# Fitting a minibinder to a Pseudoxanthomonas stability determinant domain-containing protein

Target sequence: MIRLFLDSEWANDALRELVSLALVSEDGEHVFYAERDPLPGMPSSFVRESVYPLLDRGEAAMKDSAMTHALRSFLEPLGDCEVFADAPLDFSMLSRVWKGRDRTSPEPPFRTRLAREGNLMPSVERYFELNPDHRALRHHALVDAMALRSAWIVENYSLDGDVGSATSYDPCYDEWLLAKVGAARADPRSSIPHETVMEKLRKRLEAMKAERDDH

Starting binder sequence: MTPRERRRRANRFVNRVVARTDRAAVEHRLNSEQTADLLLDQVEPHALFYDLSDGNIAYMLAFVDRFQ

In silico complex, binder last:
Amino acid sequence: MIRLFLDSEWANDALRELVSLALVSEDGEHVFYAERDPLPGMPSSFVRESVYPLLDRGEAAMKDSAMTHALRSFLEPLGDCEVFADAPLDFSMLSRVWKGRDRTSPEPPFRTRLAREGNLMPSVERYFELNPDHRALRHHALVDAMALRSAWIVENYSLDGDVGSATSYDPCYDEWLLAKVGAARADPRSSIPHETVMEKLRKRLEAMKAERDDH
Amino acid sequence: MTPRERRRRANRFVNRVVARTDRAAVEHRLNSEQTADLLLDQVEPHALFYDLSDGNIAYMLAFVDRFQ
């Protein structure tokens, strides 16, 4: 059973019209991101000022029927899924997109589970403290889903030892890995000397430790 | 959480990341720069959440040093 982490944005609390939806798998190898097109016309001031400016648009922007098709195409190959979110409304948004306009939609291949909200918020805040480039994008549904994923991994691995991450060794990880290797090999920049690599790595690792100690 | 529990969590995390990176680096014949980048891509998102020790850092450095 694959674990997915869900976030959504909606235009206002009165009509709760979807703006965007994201799913990220536990191993990070399966990513869904979609934005509603056209965008809701009456966003709250927060959504207009803090959500709309962060949207990707372009290929991510989809009409409702296309979003339903894309979501089904994403979920069906994954088999049975367990979907985590920090609010029940995120599950309602997911279900609305899955069902679309069908009178007799297929049964969704996912079960829903609220994340441990009280235990995760400090870890979500720490994720953004450590990742200022992602903090600048907070309230983008994909970024927020990645933060939830990271927080959940930290809290659940600390409670259950090395379960999950040790058992997520699978073909999806291999695909992610090959993409990383391919990107590195395609980089047109000259390789740096090994001694320079080691010094940069040491400095980065020590900086991470110092940032943790200061917190 | 106790200092021992924090150290155990950090050790498990580092061992897991190094093992995954080692397999990939050997299989795909990565150089030390590529290996370091792959390692950091896995460590950086989680670094605040694990109490990494000087020993953990030394272990990761010794690992990457193998890929000259």

The 68-residue binder has three helices. At the start, helices 1 and 2 meet the target's Y173, W176, L177 and V181, while helices 2 and 3 cover a hydrophobic stripe formed by the target's M198, L201, L205 and M208. Substitutions are always in the binder, and residues numbered above 68 are always the target's.

All structures and outcomes here come from computed predictions, not from measurements. Each mutant is made from the running best and compared with it.

## Helix 3 and the loops

Q: Is predicted binding lost with R23S/H28N/L61Y?

A: Yes, it declines steeply, and the mutant cannot be placed reliably. In the starting design, L61 nestles among M198, L201, R202 and L205, H28 meets V181 and R185, and R23 has no lasting partner. A large, polar-tipped tyrosine may fit the stripe poorly, but the blame could be shared.

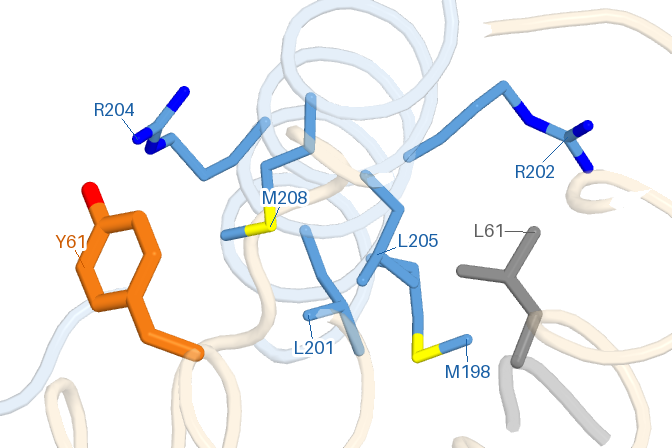
L61Y is laid onto the earlier pose near target M198, L201, R202 and L205, with the old side chain gray, the new one orange and the target's residues blue. Only one of the repeated predictions is pictured each time, with dashes for its possible hydrogen bonds; the text counts only contacts that most of the models share.

Q: Would the F49D/I57L mutant be predicted to bind more weakly than the running best, or more strongly?

A: Probably neither; roughly equal. Although the pose shifts, leucine at 57 lies against L205, E206 and K209 just as isoleucine does, so either aliphatic shape seems to serve. Position 49 stays free of the target.

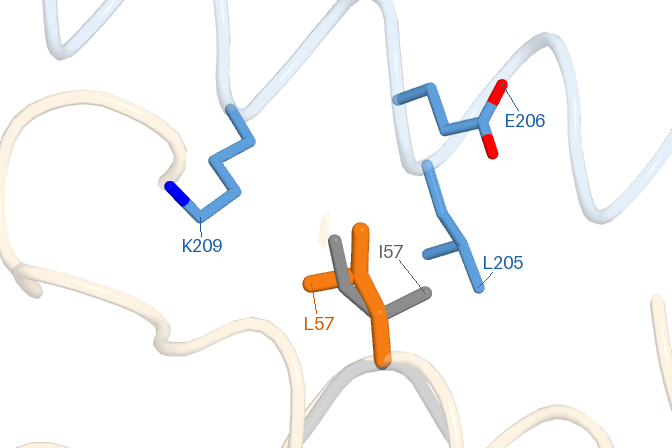
I57L is shown beside target L205, E206 and K209.

Q: Does the modelled binder bind better with R12Y/L48A/F49Y/L52V?

A: No, about the same. In a shifted pose, Y12 reaches I153, Y157 and V163, while A48 gives up leucine's contacts with R212. Y49 and V52 have little or no contact. Gains and losses may cancel.

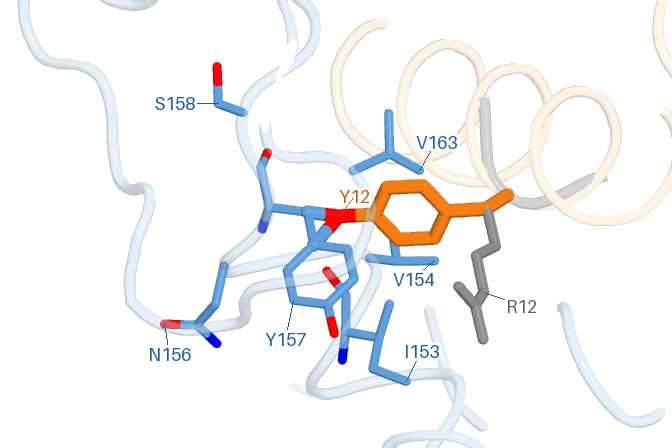
R12Y is shown with target I153, Y157 and V163.

Q: What is the predicted consequence of R9T/R12Y/L48W/D54Q for target engagement?

A: Probably no change. The pose moves, and neither T9 nor Y12 finds a partner. W48 retains only the backbone hydrogen bond to R212, and Q54 rests against K209 without aspartate's salt bridge. Neither that bridge nor leucine at 48 appears essential.

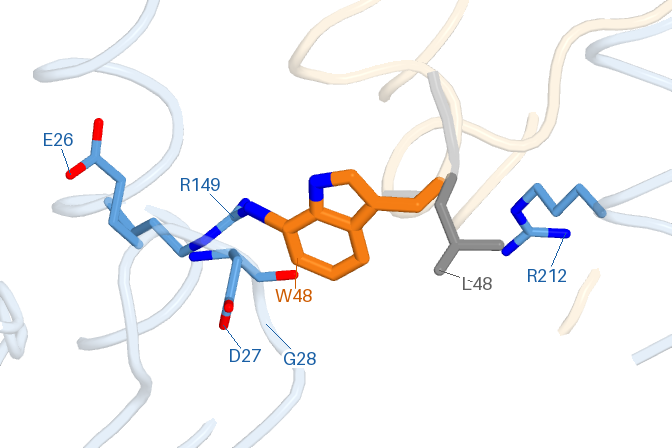
L48W is shown with target D27, R149 and R212.

Q: Is R9T/L52F/L61F/Q68L expected to increase affinity?

A: No; a decrease is expected, so the starting design remains the running best. F52 gains M208 and T9 stays idle, but F61 loses L201 and L205, and L68 only grazes H194. As with tyrosine, a rigid ring at 61 may follow the stripe less closely than leucine does.

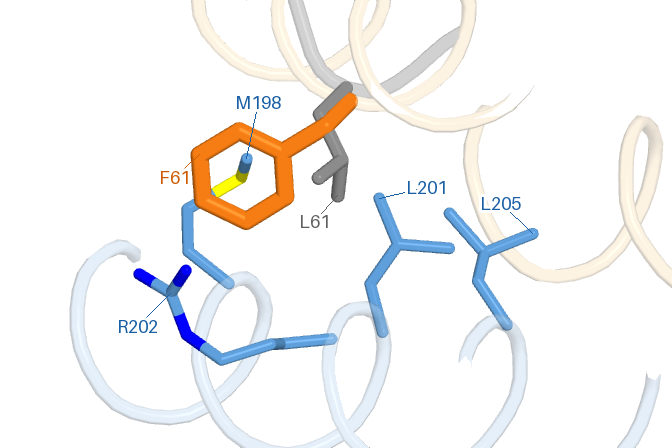
L61F is shown with target M198, L201, R202 and L205.

## Helix 2 and its neighbours

Q: Is predicted binding lost with N15D/E33Q/Q42H/Y59H?

A: No, it is gained by a wide margin, and this mutant becomes the running best. Q33 preserves glutamate's hydrogen bond to the I192 backbone and its contacts with I192 and V197. H42 keeps the hydrogen bond to Y173 and the contact with W176, and now also lies against Y173. D15 and H59 have no steady partners in the shifted pose.

Histidine can supply both a hydrogen bond and a flat ring to aromatic neighbours, and glutamine can donate a hydrogen bond where glutamate only accepts. Either could help, but neither is tested alone.

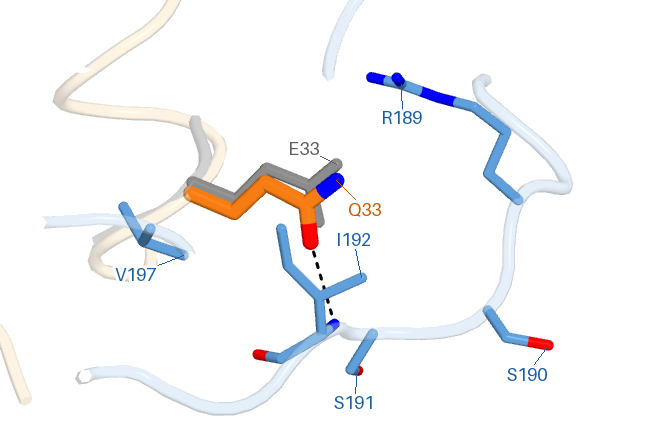
E33Q is shown beside target R189, S190, I192 and V197.

Q: Would the D22N/A62L mutant be predicted to bind more weakly or more strongly?

A: Probably neither, and the pair is not kept. Both positions lack a stable target contact before and after. H28 loses its backbone hydrogen bond to R185 at no evident cost.

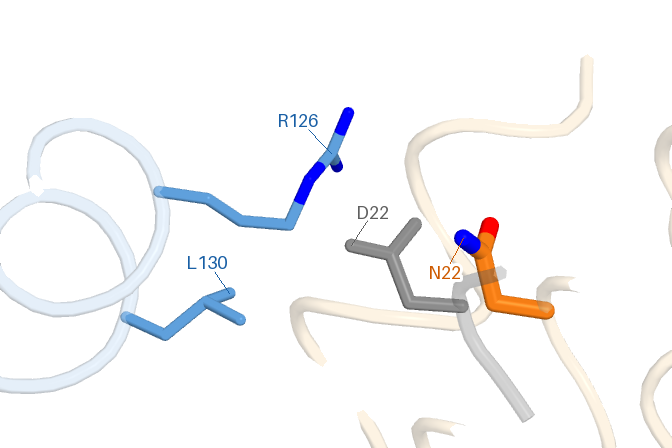
D22N is shown with target R126 and L130.

Q: Does the modelled binder bind better with R12Q/D22H/Q33E/H42Q?

A: No, worse. Q12 picks up L159, H22 stays free, and E33 has the same partners as Q33. Q42 still hydrogen-bonds to Y173, but leans on L177 in place of that tyrosine. Undoing the substitutions at 33 and 42 is a plausible cause.

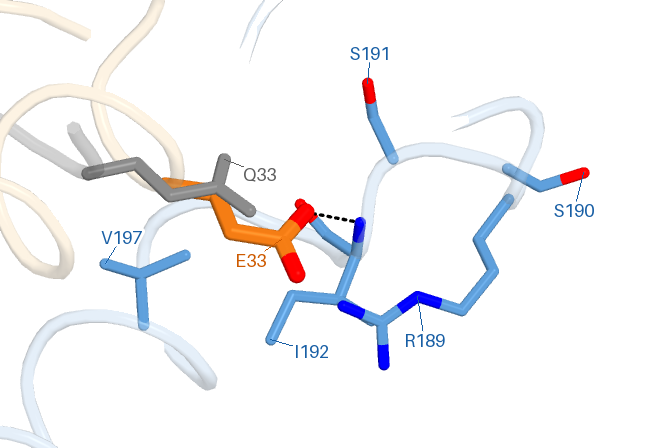
Q33E is shown near target S190, I192 and V197.

Q: What is the predicted consequence of D22N/Q33E/H42Q/H46Y for target engagement?

A: Probably weaker engagement. N22 and Y46 find no partners, and the pose shifts, parting A24 from L177 and Q34 from A184. A second decline with the same two reversions suggests that Q33, H42 or both matter. Here E33 and Q42 keep all their predecessors' partners, so the local contacts do not explain why.

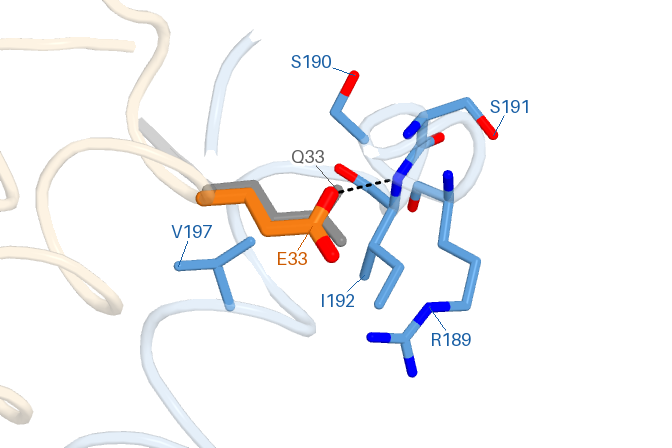
Q33E is shown beside the target's R189 to I192 loop and V197.

Q: Is L30Y/A36I/Q68F expected to increase affinity?

A: No; a large decrease is expected, with no dependable pose. In the running best, L30 brushes V181 and R185, A36 brushes V197 and L201, and Q68 rests on H194. All three replacements are bulkier, so crowding is one possible cause.

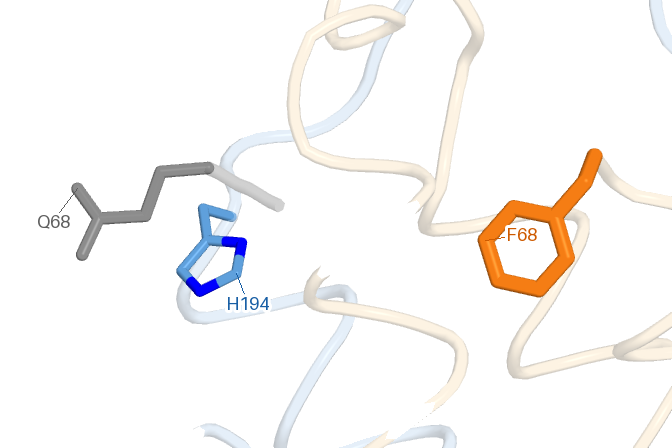
Q68F is laid onto the earlier pose beside target H194.

Q: Is predicted binding lost with F13W/H42W?

A: Yes, it declines. W13 only skims E155. W42 adds R126 and V154 to its neighbours but loses the hydrogen bond to Y173, and the pose moves. That bond may be worth more than extra aromatic surface.

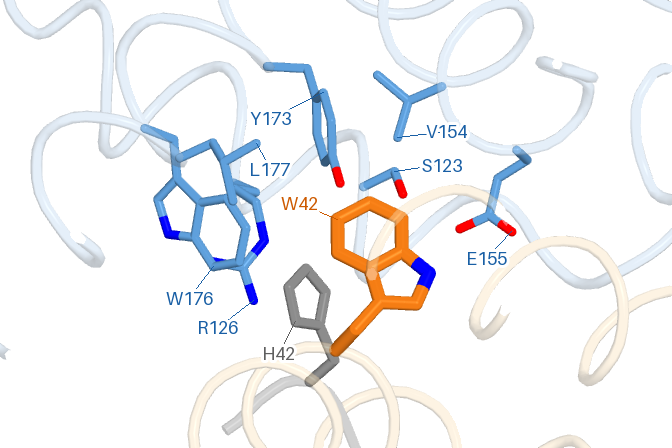
H42W is shown among target R126, V154, Y173 and W176.

## Helices 1 and 3 and the connecting loop region

Q: Would the R16E/D22P/D65A mutant be predicted to bind more weakly or more strongly?

A: Much more weakly, most likely. E16 loses arginine's contacts with Y157 and L159, and A65 keeps M198 but drops the hydrogen bond to H194. P22 has no partner, yet proline lacks a backbone NH and could distort helix 1. Any of the three may contribute.

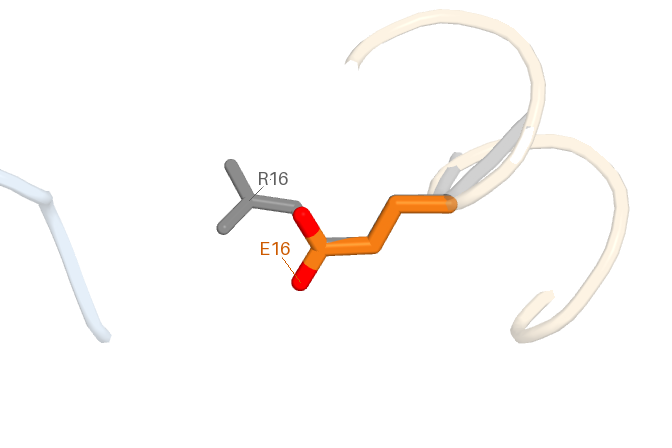
R16E is shown with no target residue near enough to draw.

Q: Does the modelled binder bind better with D22N/D54G/A62L?

A: Yes, better, and all three substitutions join the running best. The pose shifts, and L62 settles among R126, Y127, S150, A151 and V154, where alanine had no steady contact. N22 meets Y157, D15 forms a salt bridge with R149, and H59 hydrogen-bonds to S150, although L61 leaves L205.

G54 itself only grazes H134 and K209. Yet D22N/A62L made no difference to this same design, so D54G tips the balance in their company. Removing that side chain may let helix 3 approach the new patch.

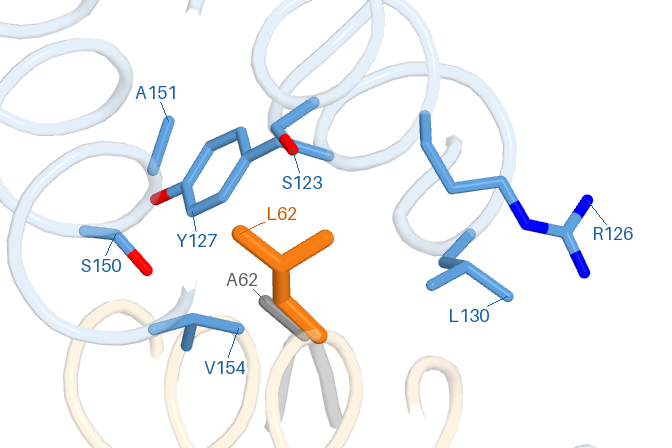
A62L is shown among target R126, Y127, S150, A151 and V154.

Q: What is the predicted consequence of N11T/L48G for target engagement?

A: Probably stronger engagement, and both are carried forward. T11 loses asparagine's hydrogen bond to the backbone of target G28. G48 trades leucine's packing against E211 and R212 for a backbone hydrogen bond to R212. Elsewhere, V26 gains L159 and L30 gains R185. Glycine's flexibility may help the loop settle, though its effect cannot be separated from that of N11T.

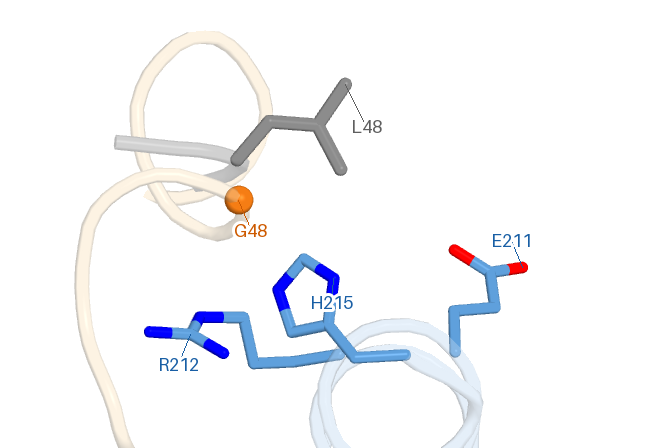
L48G is shown beside target E211, R212 and H215.

## Across the three helices

Q: Is H42E/G54D/H59L/L62A expected to increase affinity?

A: No; a large decrease is expected. A62 scarcely reaches the patch that leucine fills, and L59 cannot keep the hydrogen bond to S150. D54 forms a salt bridge with K209, but sits near the like-charged D133 and loses glycine's backbone hydrogen bond to N131. E42 retains histidine's partners, making helix 3 the likelier source of the loss.

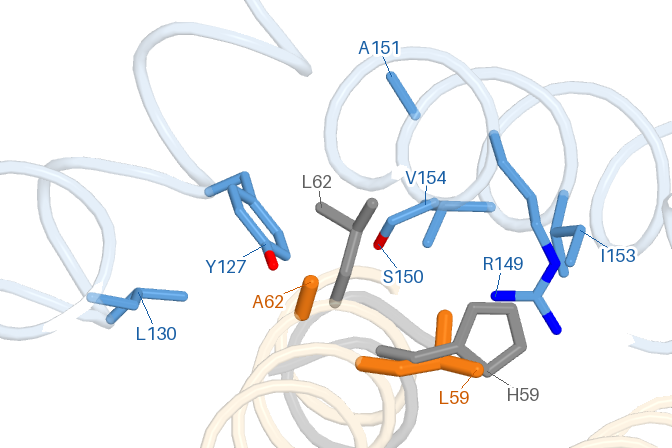
L62A and H59L are shown with target Y127, L130, S150, I153 and V154.

Q: Is predicted binding lost with V26W/Q33V/Y50Q?

A: Yes, it falls sharply. W26 loses valine's contacts with L159 and D160, and the shifted pose takes V18 and N22 off Y157. V33 still touches I192 but no longer hydrogen-bonds to its backbone, while position 50 remains marginal. Excess bulk at 26 and the missing bond at 33 are both plausible causes.

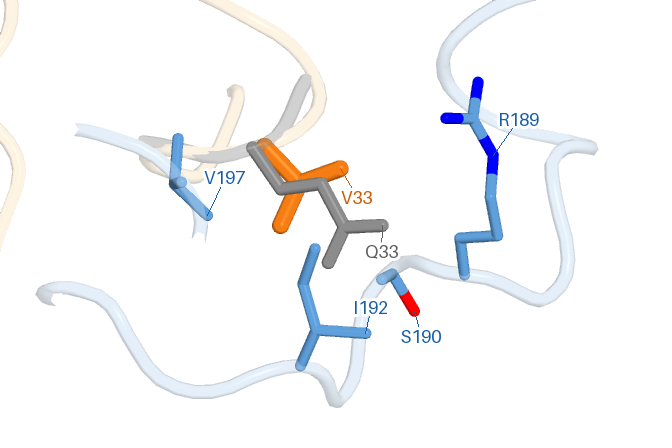
Q33V is shown with target R189, S190, I192 and V197.

Q: Would the H28Q/Q34F/L61T mutant be predicted to bind more weakly or more strongly?

A: Far more weakly, most likely, and no trustworthy pose emerges. In the running best, H28 covers V181, Q34 meets A184 and R185, and L61 spans L130, M198, L201 and R202. A short, polar threonine may underfill that largely hydrophobic site, though the other substitutions could also hurt.

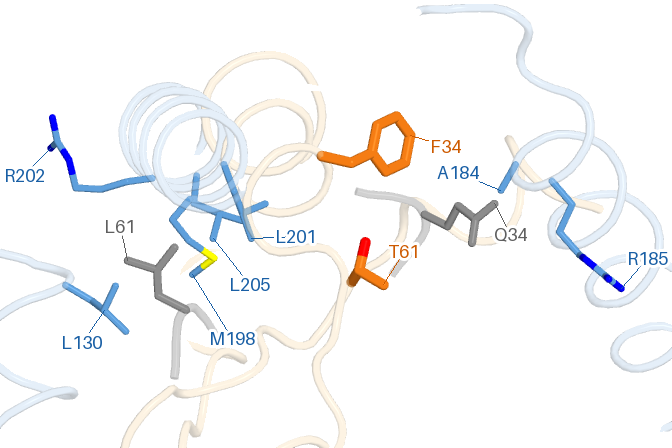
L61T and Q34F are laid onto the earlier pose near target L130, A184, R185, M198 and L201.

## The whole interface

The best design overall carries N11T/N15D/D22N/E33Q/Q42H/L48G/D54G/Y59H/A62L. It is predicted to bind far better than the start, and its interface is modelled with confidence.

Final binder sequence: MTPRERRRRATRFVDRVVARTNRAAVEHRLNSQQTADLLLDHVEPHAGFYDLSGGNIAHMLLFVDRFQ

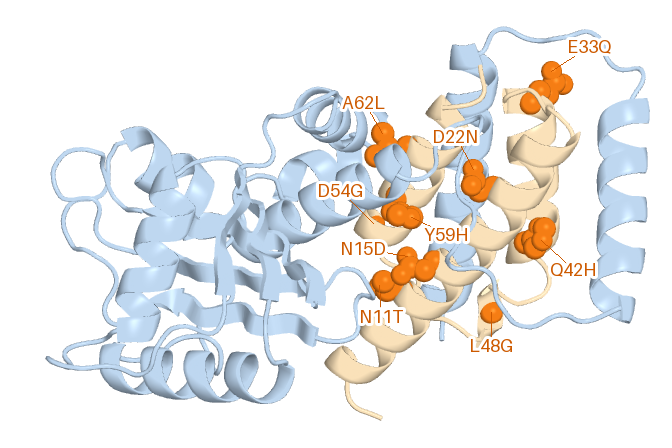
The final complex is shown with the target pale blue, the binder pale orange and the side chains that differ from the start as orange spheres.

The predictions favor medium-sized aliphatic side chains on helix 3: isoleucine or leucine at 57, leucine at 61 against the target's M198 and L201, and leucine at 62 against Y127, L130 and V154. L62 engages that patch once position 54 is glycine, and glycine also suits the loop at 48.

Around this core, they favor polar groups with specific partners: glutamine at 33 for the I192 backbone, histidine at 42 for Y173 and W176, histidine at 59 for S150, and aspartate at 15 for R149.

They disfavor designs with an aromatic residue or threonine at 61, tryptophan at 26 or 42, proline within helix 1, combined extra bulk at 30, 36 and 68, or side chains that forfeit the hydrogen bonds at 33, 59 and 65. Because the substitutions come in groups, these preferences are firmer for the combinations than for any single position.